Designing a minibinder against a MarR family regulator

The target is a DNA-binding transcriptional regulator of the MarR family.

Target sequence: MAESATAAEPTKRTRISAVSAWESLFRAQVAVMRTLAAEFPTRDISFNEYDVLFNLSRQPNRELRLRDLNKHVLLTQPSVSRLVDRLVARGLVAKCPEPSDARGTVIRLTDTGYDMFRRVAVDHMKTITDRVGGRLTPEELETLAVLCDKLRDAS

Starting minibinder: MSEEDFDALMRFMGLGDRAKETGSDEDLQAAKEAYKRIMREGSPEVREYATQHMKNVMHIMALKQ

Every structure and every effect on binding described here comes from computation, not from experiment.

The first round makes the replacements M13Q/Y49L in the binder. M13, in helix 1, rests against target R58, and Y49, in helix 3, lies on target M125. The variant is predicted to engage the target about as well as the starting design, which remains the working design. Q13 still rests on R58, while L49 only grazes M125, so neither original side chain seems essential here.

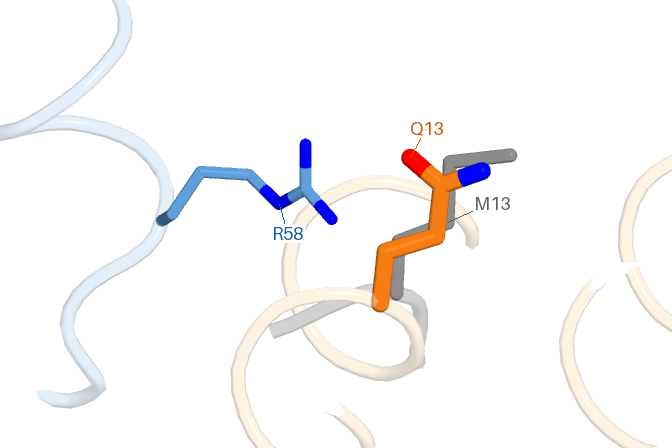
M13Q beside target R58, with the old side chain in gray, the new one in orange and the target in blue. Here and below, any dashes link polar atoms that lie close in one sampled model; the text goes by what most predictions agree on, which may be fewer bonds.

Next, M13A trims that same methionine to a methyl group. Predicted affinity comes back flat, and the methionine stays. Even alanine reaches target R58, which suggests that the rest of the long side chain adds little.

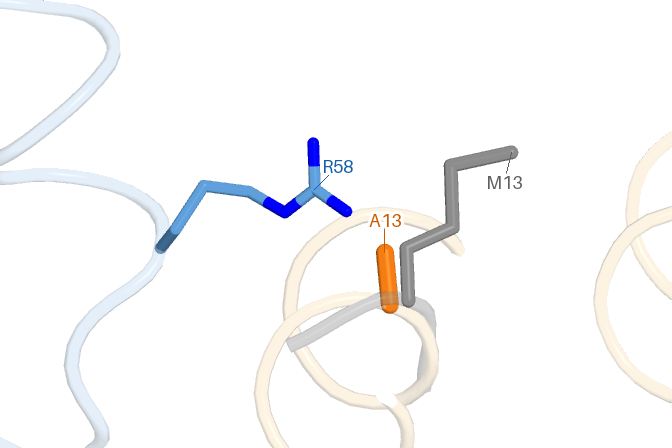
M13A beside target R58.

M10I/N56L changes both contact helices. Binder M10 sits against target F117, and N56 hydrogen-bonds to target D149. With these replacements the complex is expected to form more readily, and the variant becomes the working design. I10 keeps F117 and adds target S57, while L56 trades the hydrogen bond for packing on target A145 and V146. Binder F6 also exchanges its contact with target Y114 for one with M125. Leucine plausibly suits its small nonpolar patch better than asparagine, but the gain belongs to the pair of replacements.

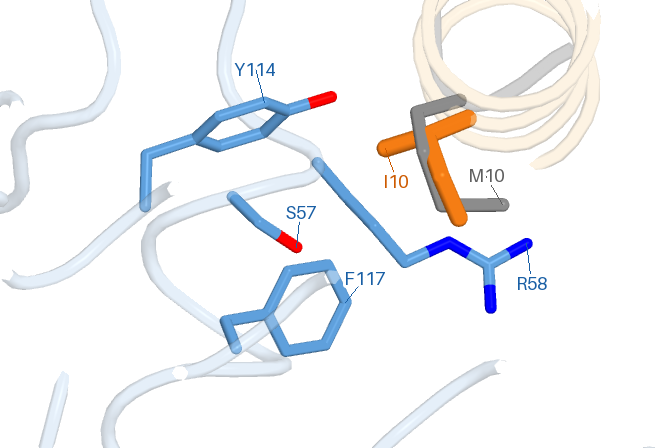
M10I among target S57, R58, Y114 and F117.

Near the end of helix 3, K64I replaces a lysine that forms a salt bridge with target D153. Scored against the working design, its predicted binding is worse, and it is dropped. I64 finds no lasting partner, and binder F6 loses touch with target M125. A short hydrocarbon has little to offer an aspartate, so the missing charge pair is the likely cost.

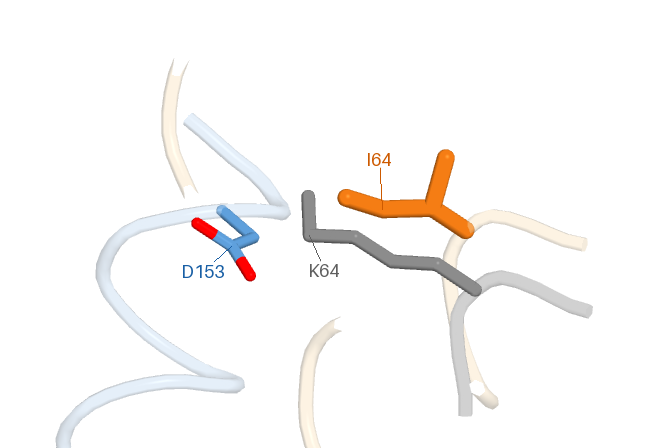
K64I near target D153.

H53Y alters a helix 3 histidine that only brushes target R58. Modelled binding improves, and the tyrosine joins the working design. Y53 also only brushes R58 in this model, so the contacts do not explain the gain.

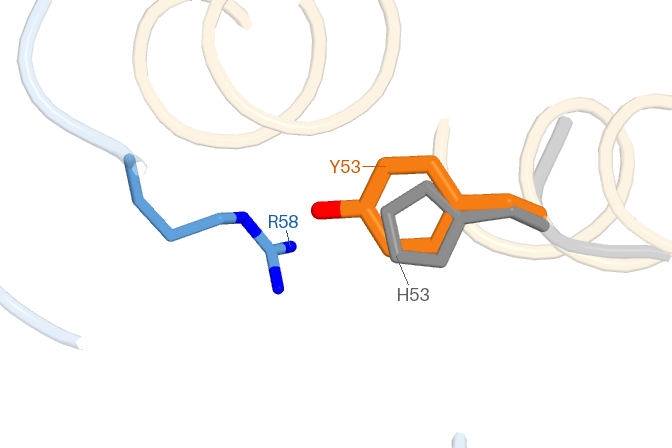
H53Y near target R58.

The following round tries I10R/D17Y in helix 1. In the working design, I10 now nestles among target S57, R58, Y114 and F117, and D17 pairs with the charge of R58. Owing to these replacements, the complex is predicted to weaken, and both are discarded. The binder adopts a different pose, with R10 just grazing target S155 and Y17 holding nothing. Putting a positive charge near R58 while removing its acidic partner probably makes the original site less welcoming.

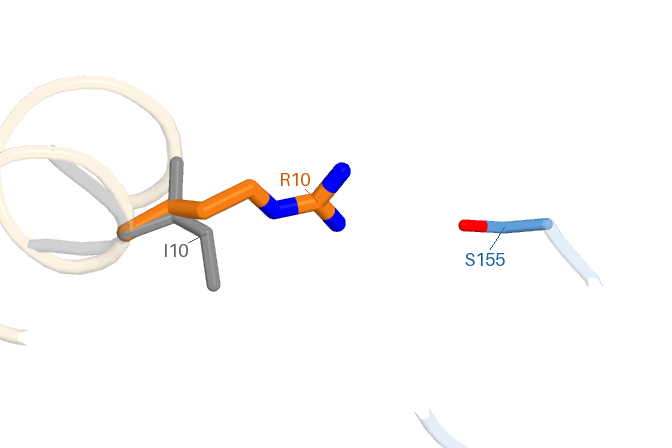
I10R with target S155, the old binder laid onto the new pose.

F6A/I10E changes that isoleucine together with F6, one turn away, whose ring lies against target F117, R118, A121 and V122. The target is engaged less well in the prediction, so the working design stands. Again the binder sits differently, and neither A6 nor E10 keeps a steady contact. Shrinking one hydrophobic side chain and charging the other likely strips helix 1 of its greasy anchor.

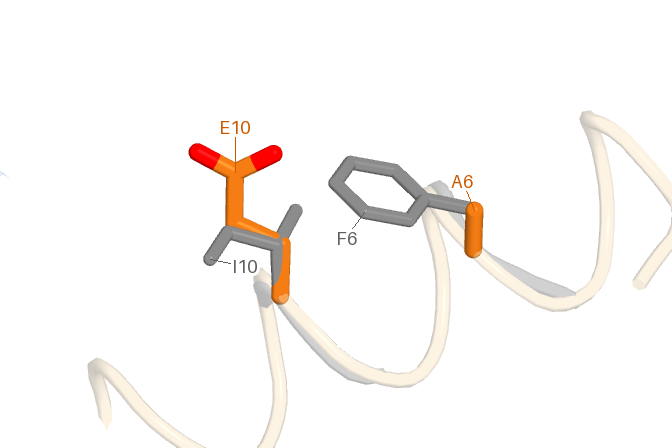
F6A/I10E, with the old binder laid onto the new pose and no target residue close enough to draw.

I60F puts an aromatic ring in place of a helix 3 isoleucine that leans on target D149. Predicted affinity goes down, and the isoleucine is retained. F60 touches target D149 and D153, but binder L56 loses its contact with target V146. The ring may be too bulky, gaining acidic neighbors at the expense of better nonpolar packing.

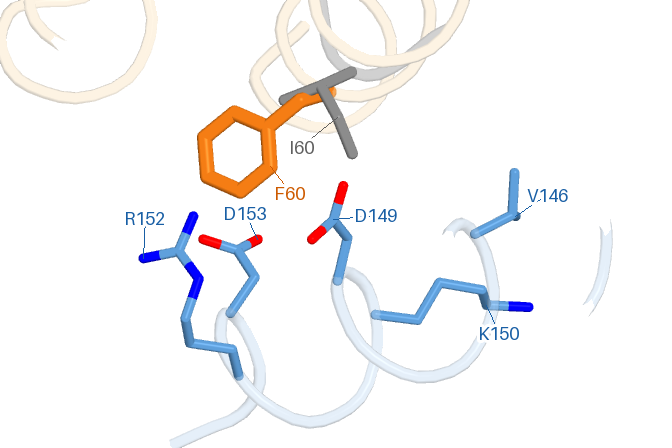
I60F with target V146, D149, K150, R152 and D153.

D7E lengthens a helix 1 side chain by one methylene. Binder D7 packs against target Y114, hydrogen-bonds to it and forms a salt bridge with target R118. With this replacement, the complex is expected to form far less readily, and D7 stays. E7 gives up all those interactions and pairs with target R62 instead. Since the charge is unchanged, the likely lesson is one of reach: aspartate seems just the length to serve both Y114 and R118.

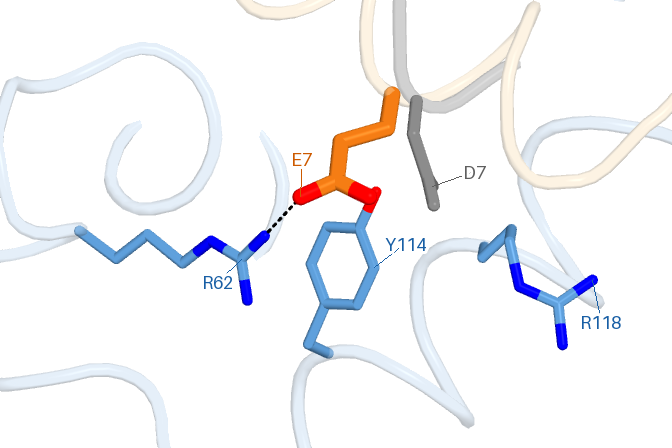
D7E with target R62, Y114 and R118.

The next round combines R11E/K55R/H59A. Binder R11, in helix 1, has no regular contact with the target. In helix 3, K55 now only skims target E142, and H59 rests on target V146. The variant's computed binding is judged better, and all three replacements are carried forward. R55 packs against E142 and forms a salt bridge with it, A59 hardly meets V146, and E11 stays clear of the target. Elsewhere, binder I60 gains V146 and binder R18 settles against target P60. Arginine's reach may help, and alanine may leave room for closer packing, but the individual contributions cannot be separated.

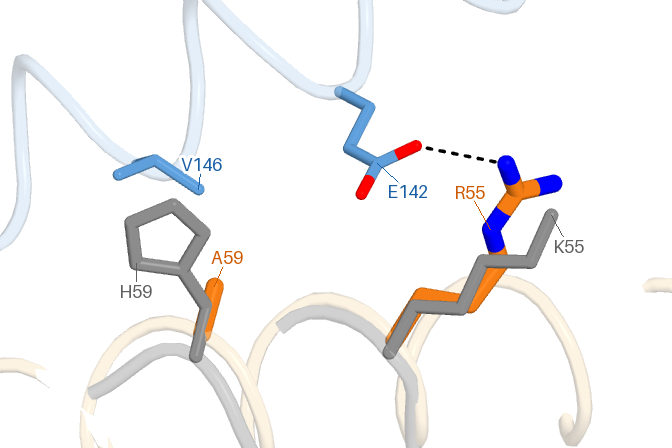
K55R and H59A with target E142 and V146.

M13K/K20L/I60L involves three binder contacts: M13 on target R58, the salt bridge from K20 to target D149, and I60 on target V146 and D149. Predicted binding is severely impaired, and the variant is set aside. The model cannot place the binder reliably, so there are no new contacts to interpret. A lysine beside R58 and the loss of a partner for D149 are plausible liabilities, though only as guesses.

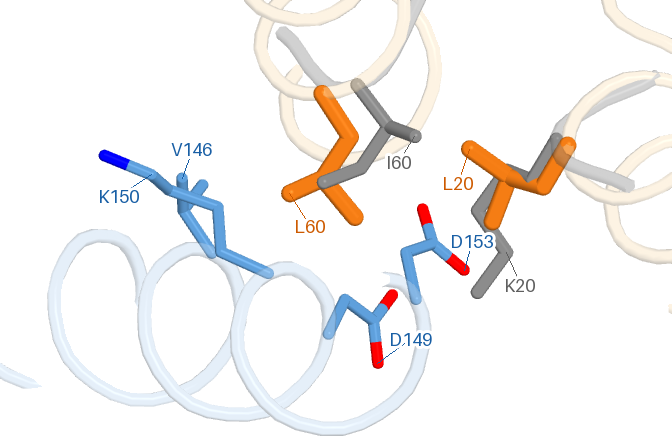
I60L and K20L with target V146, D149, K150 and D153, the variant laid onto the earlier design's pose.

In R18Q/L63K/K64L, the outgoing R18 hydrogen-bonds to the backbone of target R58 and lies against target P60. L63 packs on target K150, and K64 pairs with target D153. The replacements are predicted to weaken the complex greatly, and none is kept. Q18 and K63 make only glancing contact with P60 and K150, L64 makes none that lasts, and binder R55 stops packing on target E142. Lysine facing lysine is probably unfavorable, and the D153 salt bridge is missing again, as it was with K64I.

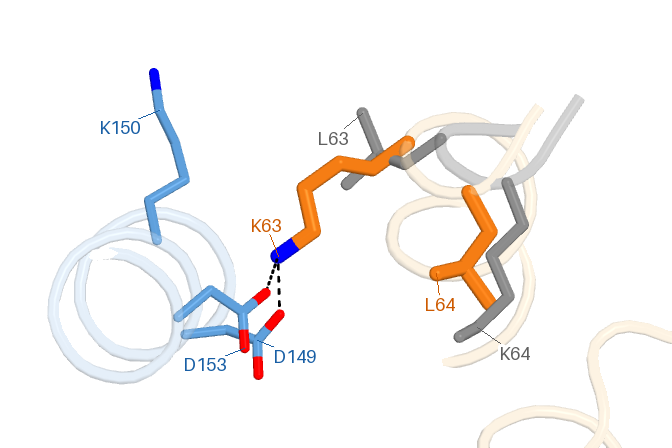
L63K and K64L with target D149, K150 and D153.

M1P/L56F changes the binder's first residue, which sits in a loop and grazes target M125, along with the leucine on target A145 and V146. The variant is predicted to engage the target far less well than the working design, which stays as it is. P1 packs on target V122, and F56 keeps both of the leucine's partners while adding D149. The ring may crowd the site, but these contacts do not account for so large a loss, and the proline could share the blame.

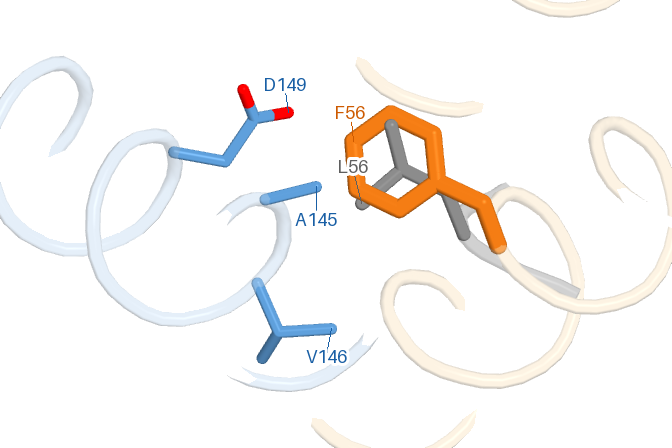
L56F with target A145, V146 and D149.

R55V replaces the binder arginine that both packs on target E142 and pairs with its charge. Predicted affinity falls, so arginine remains. V55 still touches E142 but cannot form a salt bridge, which suggests that the charge matters here beyond simple contact.

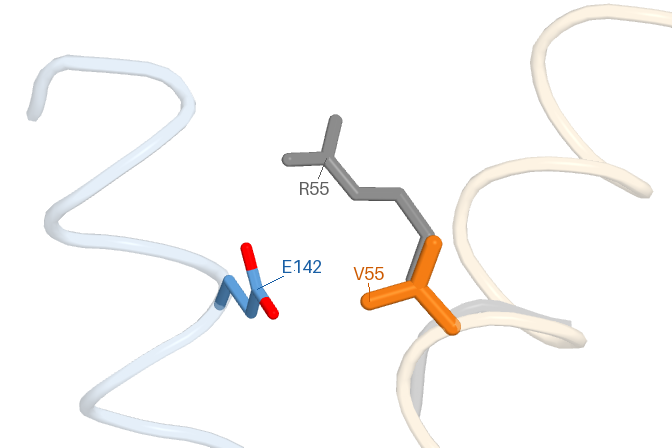
R55V beside target E142.

At the start of helix 1, E3Y replaces a glutamate that lies along target R118 and forms a salt bridge with it. The complex is expected to form about as readily as before, and the working design keeps E3. Y3 still packs on R118. Binder I10 picks up target R58 and Y114, while binder R18 loses target P60. This salt bridge appears dispensable, perhaps because a ring can also lie against arginine and binder D7 already supplies a countercharge.

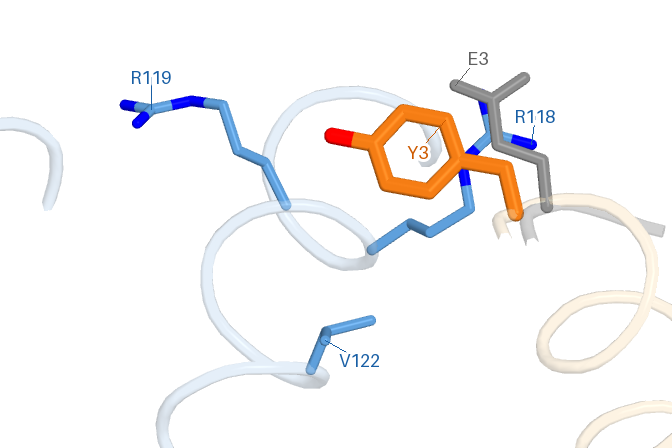
E3Y with target R118, R119 and V122.

F6H puts a smaller, more polar ring where the binder's phenylalanine meets target F117, R118, A121 and V122. Its computed binding is judged far worse, and it is not adopted. H6 makes no stable contact, and the pose shifts. Binder R18 leaves target P60, L63 leaves target K150, and Y49 loses a hydrogen bond to target T129. Such widespread losses from a single replacement suggest that the hydrophobic ring helps seat the whole binder.

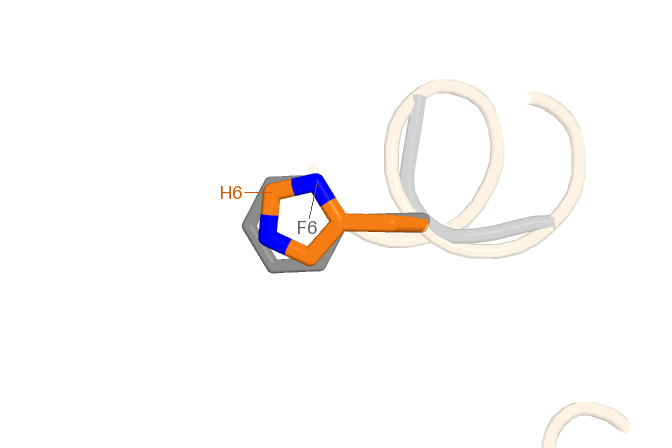
F6H, with the old binder laid onto the new pose and no target residue near enough to draw.

Y53T revisits the helix 3 tyrosine, which in the current working design hydrogen-bonds to target R58. Modelled binding is impaired, and the tyrosine is kept. T53 has no steady contact with the target. Threonine also carries a hydroxyl, but probably holds it too close to the helix to reach R58. Tyrosine's length may likewise explain its earlier advantage over histidine.

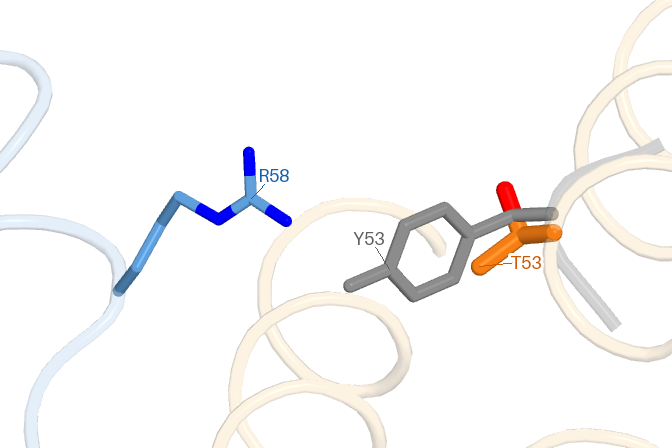
Y53T near target R58.

F6M/R55L/L56D changes the binder's ring on target F117, R118, A121 and V122, its arginine paired with target E142, and its leucine on target A145 and V146. Together they are predicted to weaken the complex sharply, and the working design is unchanged. M6 keeps most of the ring's partners but trades F117 for M125, L55 barely reaches E142, and D56 lands close to the like charge of target D149. Binder I10 and M13 gain target F54, but the K20 salt bridge to D149, the Y49 hydrogen bond to T129 and the I60 contact with V146 all disappear. Charge repulsion and lost salt bridges are likely contributors, so methionine at position 6 cannot be judged on its own.

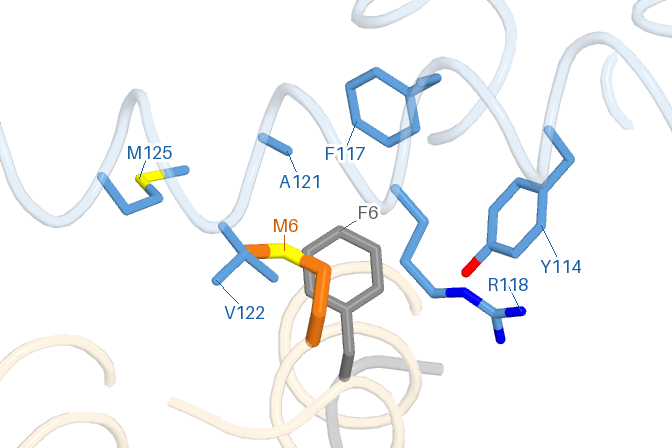
F6M among target Y114, F117, R118, A121, V122 and M125.

R18S/I60Q replaces the binder arginine that holds the target's R58 backbone and P60, and the isoleucine on target V146 and D149. The target is predicted to be engaged less well, and the variant is left behind. S18 holds no contact, and Q60 only skims target D149, K150 and D153. Serine is probably too short to reach the P60 loop, and glutamine seems a poor substitute for nonpolar packing on V146.

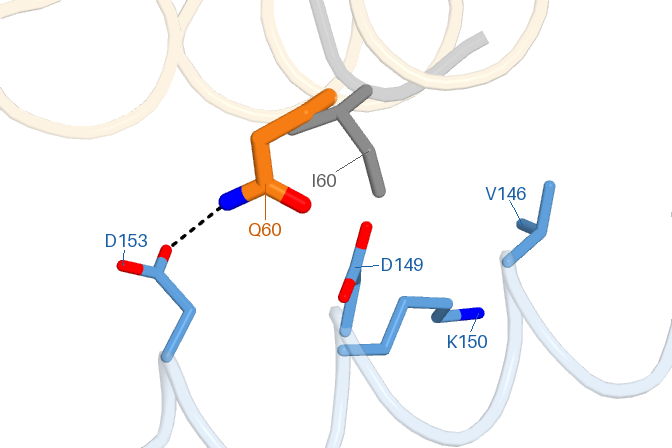
I60Q with target V146, D149, K150 and D153.

The best design overall is therefore the starting binder with M10I/R11E/H53Y/K55R/N56L/H59A. Its predicted binding is far better than at the start, and its interface is modelled with confidence.

Final sequence: MSEEDFDALIEFMGLGDRAKETGSDEDLQAAKEAYKRIMREGSPEVREYATQYMRLVMAIMALKQ

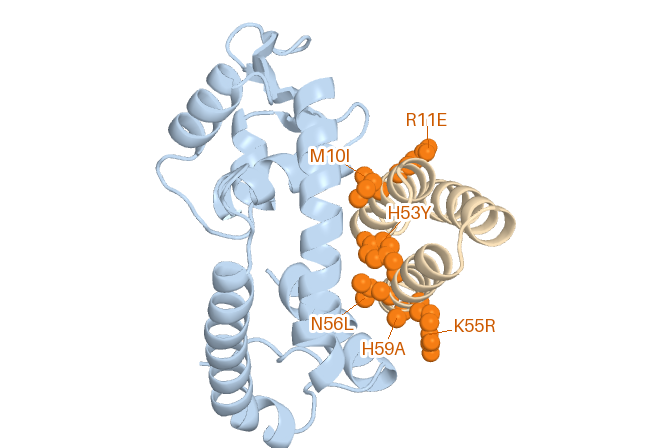
The final complex, with the target in pale blue, the binder in pale orange and the side chains that differ from the start as orange spheres.

The predictions favor a binder that covers two largely nonpolar patches on this target and surrounds them with well-placed polar contacts. On helix 1, they favor phenylalanine at position 6 against target F117, R118, A121 and V122, isoleucine at 10 beside F117, and aspartate at 7 for Y114 and R118. On helix 3, they favor medium-sized aliphatic side chains, L56 and I60, over target A145 and V146.

Around those patches, the predictions favor R55 opposite target E142, K64 opposite target D153, and Y53 reaching target R58. Binder D17, R18, K20 and L63 also look worth keeping, though they were only changed in combination. Position 3 accepts tyrosine, and position 13 accepts alanine or glutamine.

The things to avoid, by these predictions, are a small or polar residue at 6, a longer acid at 7, a bulky ring at 60, and hydrocarbons in place of the charges at 55 and 64. Variants with several replacements also warn, less firmly, against a charge at 10, a ring at 56, and like charges facing target R58, D149 or K150.